Engineer: What surface does the binder cover?

Analyst: A mostly helical face of a ROXA-like winged helix domain-containing protein from Gammaproteobacteria, where methionines, leucines and aromatic rings lie among charged side chains. The structures and binding effects are plausible, but they are computed, not measured.

Engineer: The target sequence is MPIMCCNVIQLGGNYYSDPDVPPRAHPADVLPQEMDKLREMMLELINQPEHFKQWFGEFISQSRHELDIAPPEPPYQPDEIYDALKQGDVLVRLGGLRVLRIGDDVYANGEKIDSPHRPALDALASNIALTAENFGDALEDPSFLAMLAALVNSGYWFFEG

The starting minibinder, 63 residues long, is MRNFTKEERKMLGALLYLYESGELEEAMAKDGFTLDDFVELVRKHFPNIDYKTIEEYYYRIFN

Predicted structure:
Amino acid sequence: MPIMCCNVIQLGGNYYSDPDVPPRAHPADVLPQEMDKLREMMLELINQPEHFKQWFGEFISQSRHELDIAPPEPPYQPDEIYDALKQGDVLVRLGGLRVLRIGDDVYANGEKIDSPHRPALDALASNIALTAENFGDALEDPSFLAMLAALVNSGYWFFEG
Amino acid sequence: MRNFTKEERKMLGALLYLYESGELEEAMAKDGFTLDDFVELVRKHFPNIDYKTIEEYYYRIFN
Repeated sequence: MPIMCCNVIQLGGNYYSDPDVPPRAHPADVLPQEMDKLREMMLELINQPEHFKQWFGEFISQSRHELDIAPPEPPYQPDEIYDALKQGDVLVRLGGLRVLRIGDDVYANGEKIDSPHRPALDALASNIALTAENFGDALEDPSFLAMLAALVNSGYWFFEG
Repeated sequence: MRNFTKEERKMLGALLYLYESGELEEAMAKDGFTLDDFVELVRKHFPNIDYKTIEEYYYRIFN
């Protein structure tokens, strides 16, 4: 391989005409400033604890496999969620869905699930199959029913029927 | 003080994954790593990140 080095020269800890093995032939040596920029971007996120927690929950809860999502048609209304649970139907988590708790927050497949009904939210995170008893008084809150309807209509949970 | 959008959080997750797998460093070592190459690499594993966010982060890294 011809080298225009006839010019030798080269730069290492010793400045002689004999080029040391050029460390720059290694790909990592070619790109240090881009790695520094990536590191700075990650530090910017890490230095904002609320955003870092969100990022971590979203990133870690993402499914690594394509989910077999089948959203209901037509979509459930919140009162239909209530009625189904009160008549004894079982709400089941989609197979392969990752649901994680990080502190007080719950994440499912990259999405934060938020509710002031902590025991009901914990039940969603802890159980594959749920009944009305798992949710308790949360079922009397229209906002909680709307949240459950959104989860069912996304195909992440479904009624076993 | 800085707000991170959901698309930016997805993008940072993609960058961490591509860095830890070695794929980002390997791709960057090739001559002529373009925006189109970066979009393709990111979307190979993370198809749902919007183009504008990928483009913004390409120029932040490689500009």

How do they meet?

Analyst: The binder's opening loop lies against target Glu44, Leu45, Gln48 and His51. Its first helix runs across target Leu38, Met42, Trp55 and Phe59, and its fourth covers Glu34 and Met41.

Engineer: What does Phe4Trp/Phe62Glu do to the binder?

Analyst: The model rates it less likely to bind than the start. Loop residue Phe4 rests against target Glu44, Leu45, Gln48 and His51, with a backbone hydrogen bond to His51, while Phe62 in helix 4 touches target Glu34. The variant has no reliable placement. A bulkier ring or an acid near Glu34 could be responsible, but the pair cannot separate them.

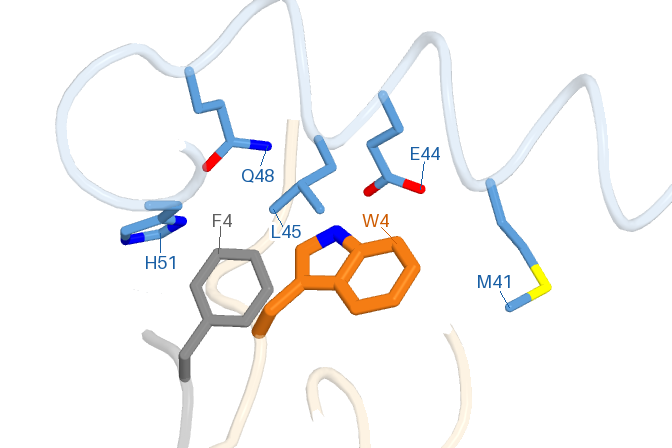
Phe4Trp beside target Glu44, Leu45, Gln48 and His51, with the old side chain gray, the new one orange and target residues blue. Throughout, dashed lines are the polar contacts of just the one model drawn; the discussion ignores those that don't recur across predictions.

Engineer: And Arg9Thr?

Analyst: It is less likely to bind, by the model. Arg9, in helix 1, lies along target Gln54, Trp55 and Glu58, with a backbone hydrogen bond to Trp55 and a salt bridge to Glu58. The threonine variant cannot be positioned confidently, perhaps because it lacks arginine's reach and charge.

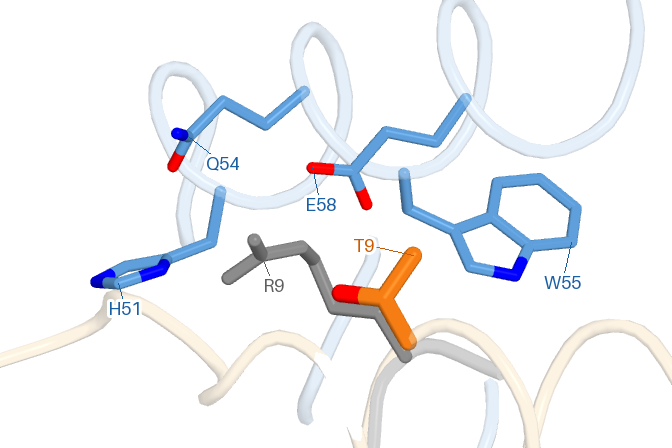
Arg9Thr laid onto the earlier design's pose, near target Gln54, Trp55 and Glu58.

Engineer: How does Tyr17Arg/Leu35Phe fare?

Analyst: The prediction makes it far more likely to bind, so it becomes the current lead. In helix 1, Tyr17 only grazes target Phe59, whereas arginine lies against it and hydrogen-bonds to its backbone, despite approaching the like-charged target Arg64. Position 35, in helix 3, has no consistent target contact either way. The binder shifts, and its Arg2 loses a backbone hydrogen bond to target Gln48. The new contacts suggest Arg17 helps, but neither substitution is tested alone.

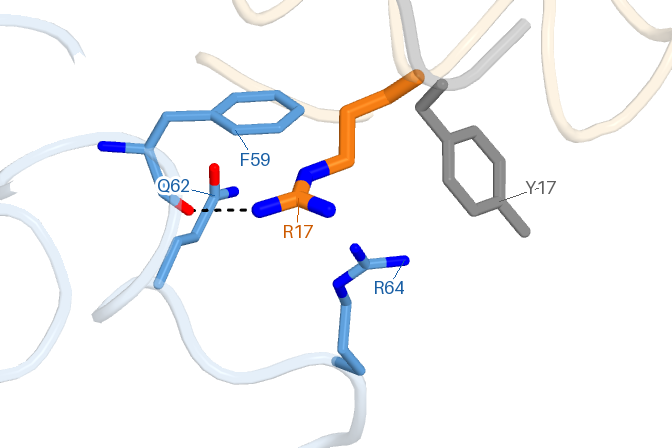
Tyr17Arg with target Phe59, Gln62 and Arg64.

Engineer: What about Phe4Leu on that lead?

Analyst: Binding becomes far less likely in the model. The loop's contacts with target Glu44, Leu45, Gln48 and His51 give way to an uncertain placement. Leucine is still hydrophobic, so the site seems to need the ring's broad, flat shape too.

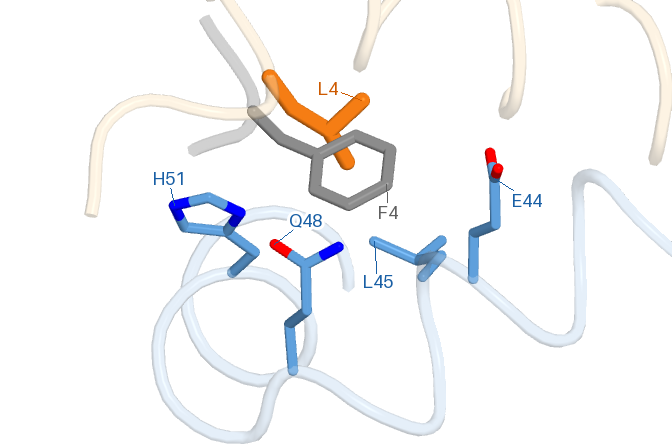
Phe4Leu with target Glu44, Leu45, Gln48 and His51.

Engineer: And Asn3Lys/Arg9Leu?

Analyst: That pair is predicted to be far less likely to bind than the current lead. Asn3, in the opening loop, hydrogen-bonds to target His51, and Arg9 pairs with target Glu58. With both replaced, no dependable arrangement emerges, and this variant cannot apportion the loss.

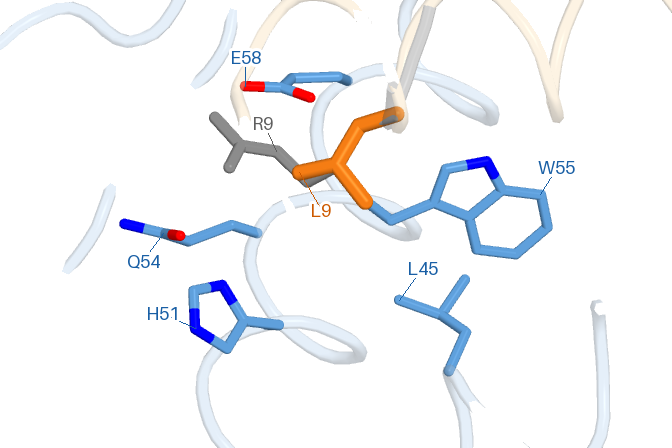
Arg9Leu laid onto the earlier design's pose, near target Gln54, Trp55 and Glu58.

Engineer: What happens with His45Met?

Analyst: By the model, it is less likely to bind. Neither side chain at this helix 3 position keeps in touch with the target. The binder settles differently, but the contacts do not explain the drop.

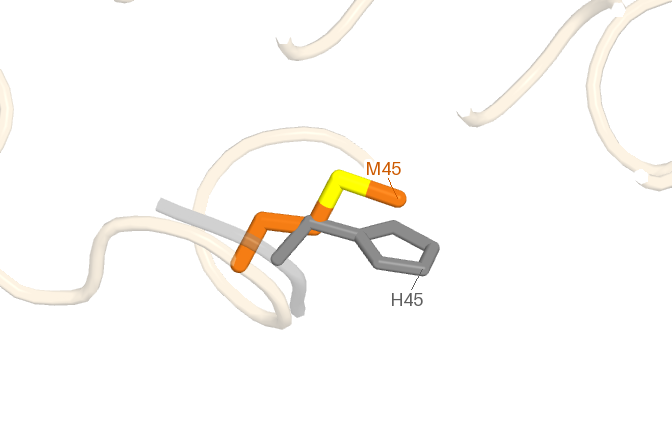
His45Met with the old binder laid onto the new pose and no target residue close enough to draw.

Engineer: What does Arg2Gln do?

Analyst: It leaves the binder far less likely to bind, as modelled. Arg2, in the opening loop, forms a salt bridge with target Glu44. Glutamine still touches Glu44 and gains a backbone hydrogen bond to target Gln48, but the charge pair is gone. The binder also moves, and its Asn3 loses the hydrogen bond to target His51. A neutral amide appears to be a poor replacement beside this acid.

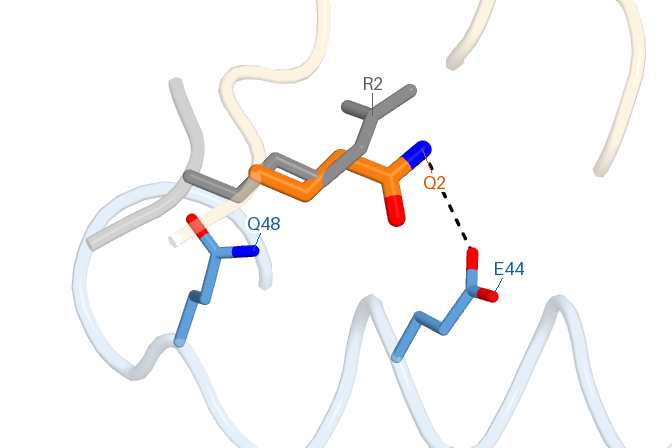
Arg2Gln with target Glu44 and Gln48.

Engineer: And Arg9Leu by itself?

Analyst: The model finds it far less likely to bind and cannot settle on a placement, so the Asn3 substitution is not needed for such a loss. Leucine, like threonine, cannot pair with target Glu58, and both are shorter than the arginine that spans Gln54 and Trp55. Length, charge or both probably matter.

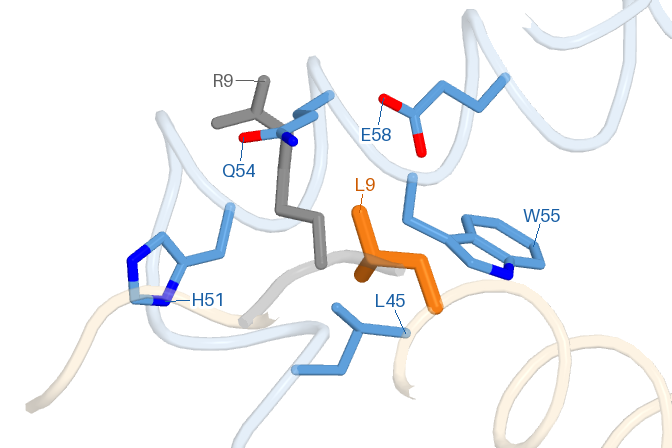
Arg9Leu with target Leu45, His51, Gln54, Trp55 and Glu58.

Engineer: How about Phe4Leu/Leu15Tyr?

Analyst: This variant is far less likely to bind, according to the model. Leu15, in helix 1, meets target Leu38, and Phe4 holds the loop beside target His51, but the new complex is too uncertain to read. Phe4Leu alone already brings a large drop, so tyrosine's own effect is unknown, beyond offering no rescue.

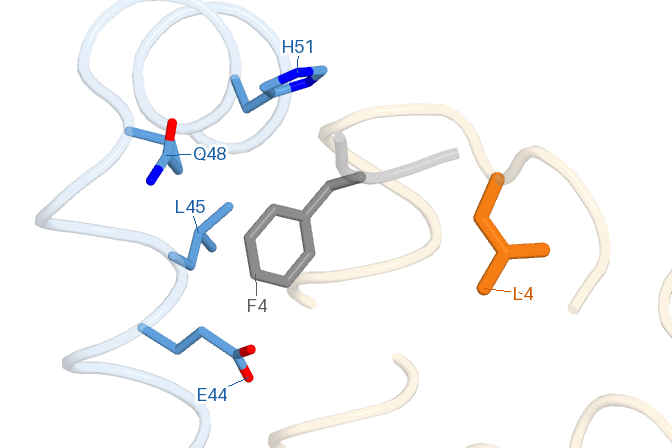
Phe4Leu laid onto the earlier design's pose, near target Glu44, Leu45, Gln48 and His51.

Engineer: What comes of Arg60Leu?

Analyst: Predicted binding is far less likely. From helix 4, Arg60 leans on target Met41, makes a backbone hydrogen bond to Lys37 and forms a salt bridge with Glu44. The leucine variant has no trustworthy placement. As with binder Arg2, a positive charge near Glu44 seems important.

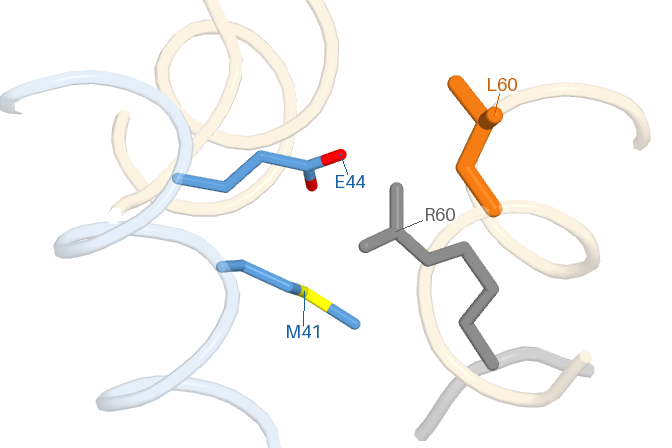
Arg60Leu laid onto the earlier design's pose, near target Met41 and Glu44.

Engineer: And Phe4Ala?

Analyst: It is far less likely to bind, by the model, and where it sits is unclear. A methyl group presumably cannot cover the surface that phenylalanine occupies between target Glu44, Leu45, Gln48 and His51.

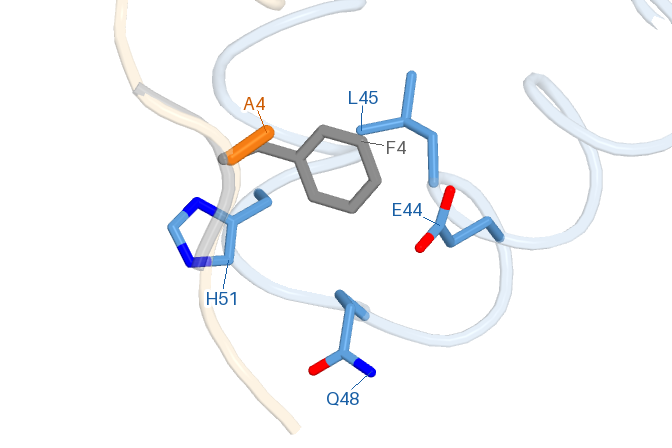
Phe4Ala laid onto the earlier design's pose, near target Glu44, Leu45, Gln48 and His51.

Engineer: What is the result of Leu12Asp/Met28Phe?

Analyst: The model judges it far less likely to bind. Leu12, in helix 1, nestles against target Met41, Met42 and Leu45, while Met28 in helix 2 touches target Glu34. No convincing complex is predicted for the variant. Burying an acid among hydrophobic side chains is usually costly, though Phe28 may share the blame.

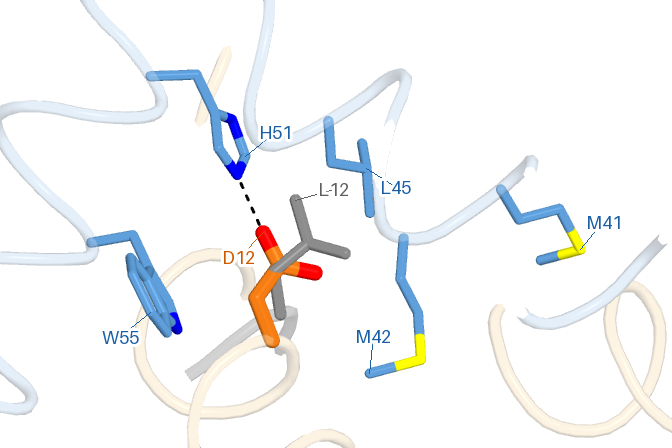
Leu12Asp with target Met41, Met42, Leu45, His51 and Trp55.

Engineer: What about Gly13Ser?

Analyst: The model makes it more likely to bind, and it takes over as the current lead. Gly13, in helix 1, only brushes target Trp55 and Phe59. Serine hydrogen-bonds to Trp55 and sits against Phe59, suggesting room for a small polar group.

As the binder shifts, its Tyr19 gains contact with target Val30 and a hydrogen bond to Glu34, and its Met28 reaches target Arg24. Binder Arg2 stops resting against target Glu44, Leu12 leaves target Met42, and Arg9 loses its backbone hydrogen bond to target Trp55, so the gain may not be purely local.

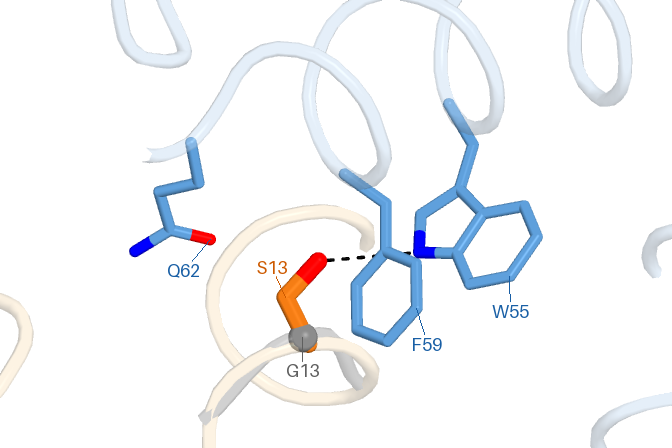
Gly13Ser with the old binder laid onto the new pose, near target Trp55, Phe59 and Gln62.

Engineer: And Leu16Met on top of that?

Analyst: Binding is again more likely by the model, and this variant is now the current lead. Leu16, in helix 1, contacts target Trp55 and Phe59. Methionine keeps both and adds Met42, so its longer, flexible chain probably fits this hydrophobic patch better.

The binder readjusts, bringing its Arg2 back against target Glu44. Its Tyr19 trades target Val30 and the Glu34 hydrogen bond for Met35, and its Leu12 loses target Met41.

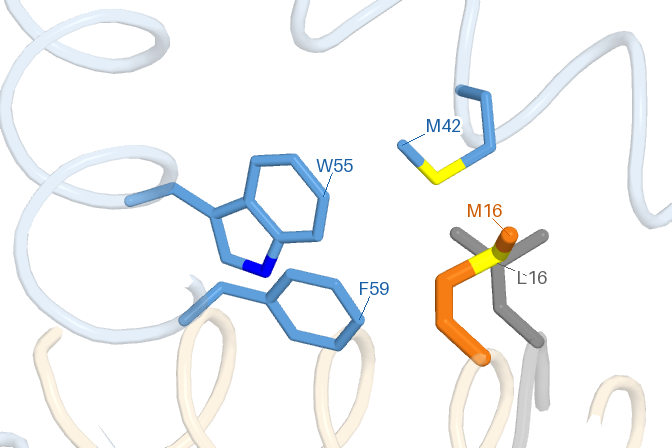
Leu16Met with target Met42, Trp55 and Phe59.

Engineer: What does Phe4Trp do alone?

Analyst: Against the current lead, it is far less likely to bind in the prediction. Tryptophan keeps target Glu44, Leu45 and His51 and reaches Met41, but loses Gln48 and the backbone hydrogen bond to His51. The binder is displaced: its Leu12 swaps target Leu45 for Trp55, its Met16 leaves target Met42, and its Arg2 exchanges packing against target Gln48 for a backbone hydrogen bond. Since smaller residues also fare badly, the site seems closely matched to phenylalanine.

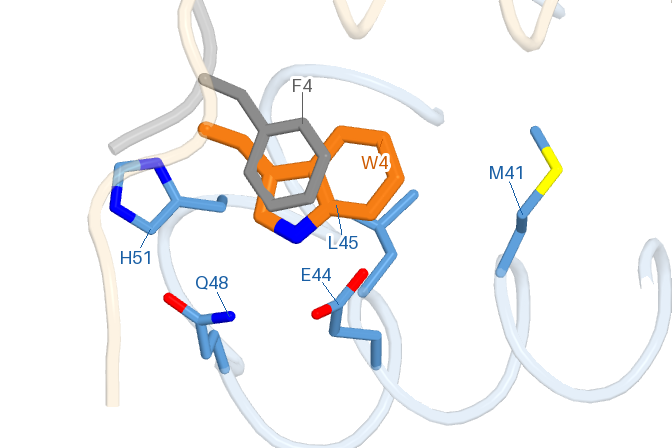
Phe4Trp with target Met41, Glu44, Leu45, Gln48 and His51.

Engineer: And Lys6Leu?

Analyst: That one is less likely to bind, by the model. Lys6, early in helix 1, forms a salt bridge with target Glu111, whereas leucine merely skims target Glu58. Binder Phe4 also loses its backbone hydrogen bond to target His51. The charge pair may help steady this end of the binder.

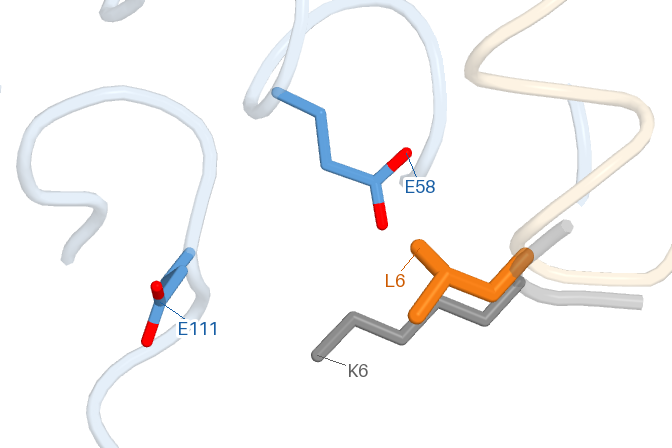
Lys6Leu with target Glu58 and Glu111.

Engineer: How does Ala29Phe compare?

Analyst: The model has it less likely to bind than the current lead. Ala29, in helix 2, has glancing contact with target Arg24, and phenylalanine finds no lasting partner. So small a contact change does not explain the result.

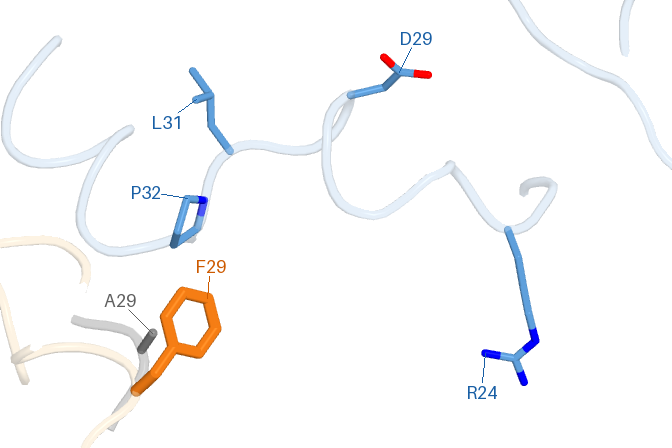
Ala29Phe with target Arg24, Asp29, Leu31 and Pro32.

Engineer: Which design comes out best overall?

Analyst: The one carrying Gly13Ser/Leu16Met/Tyr17Arg/Leu35Phe. It is predicted to be far more likely to bind than the start, with a confidently modelled interface that also pairs binder Glu20 with target Arg64.

Its sequence is MRNFTKEERKMLSALMRLYESGELEEAMAKDGFTFDDFVELVRKHFPNIDYKTIEEYYYRIFN

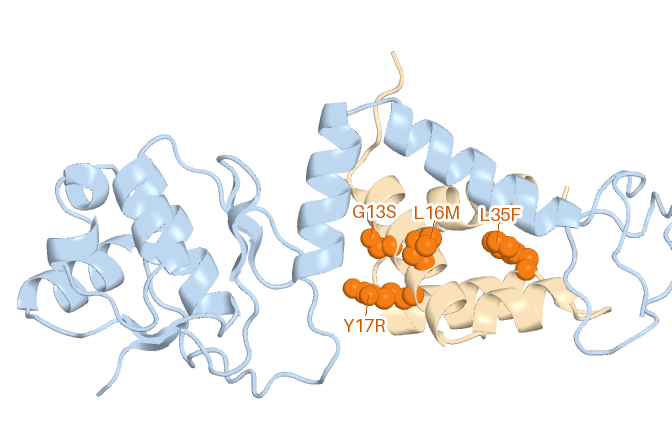
The final complex, with the target pale blue, the binder pale orange and side chains that differ from the start as orange spheres.

Engineer: So what does this target want from a binder?

Analyst: The predictions favor phenylalanine at binder position 4, beside target Leu45 and His51, and positive side chains facing the target's acids: Arg2 and Arg60 at Glu44, Arg9 at Glu58 and Lys6 at Glu111.

Along helix 1, they favor a small hydrogen-bonding serine at 13 and a flexible methionine at 16, both against target Trp55 and Phe59. Arg17 at the backbone of target Phe59 looks useful, though its credit is shared with Phe35. Leucines at binder positions 12 and 15 suit target Leu45 and Leu38, but their evidence comes only from paired substitutions.

The predictions argue against resizing binder Phe4, neutralizing the charges at 2, 6, 9 and 60, and probably putting an acid at 12. Added hydrophobic side chains at binder positions 29 and 45, which make no lasting target contact, are also disfavored.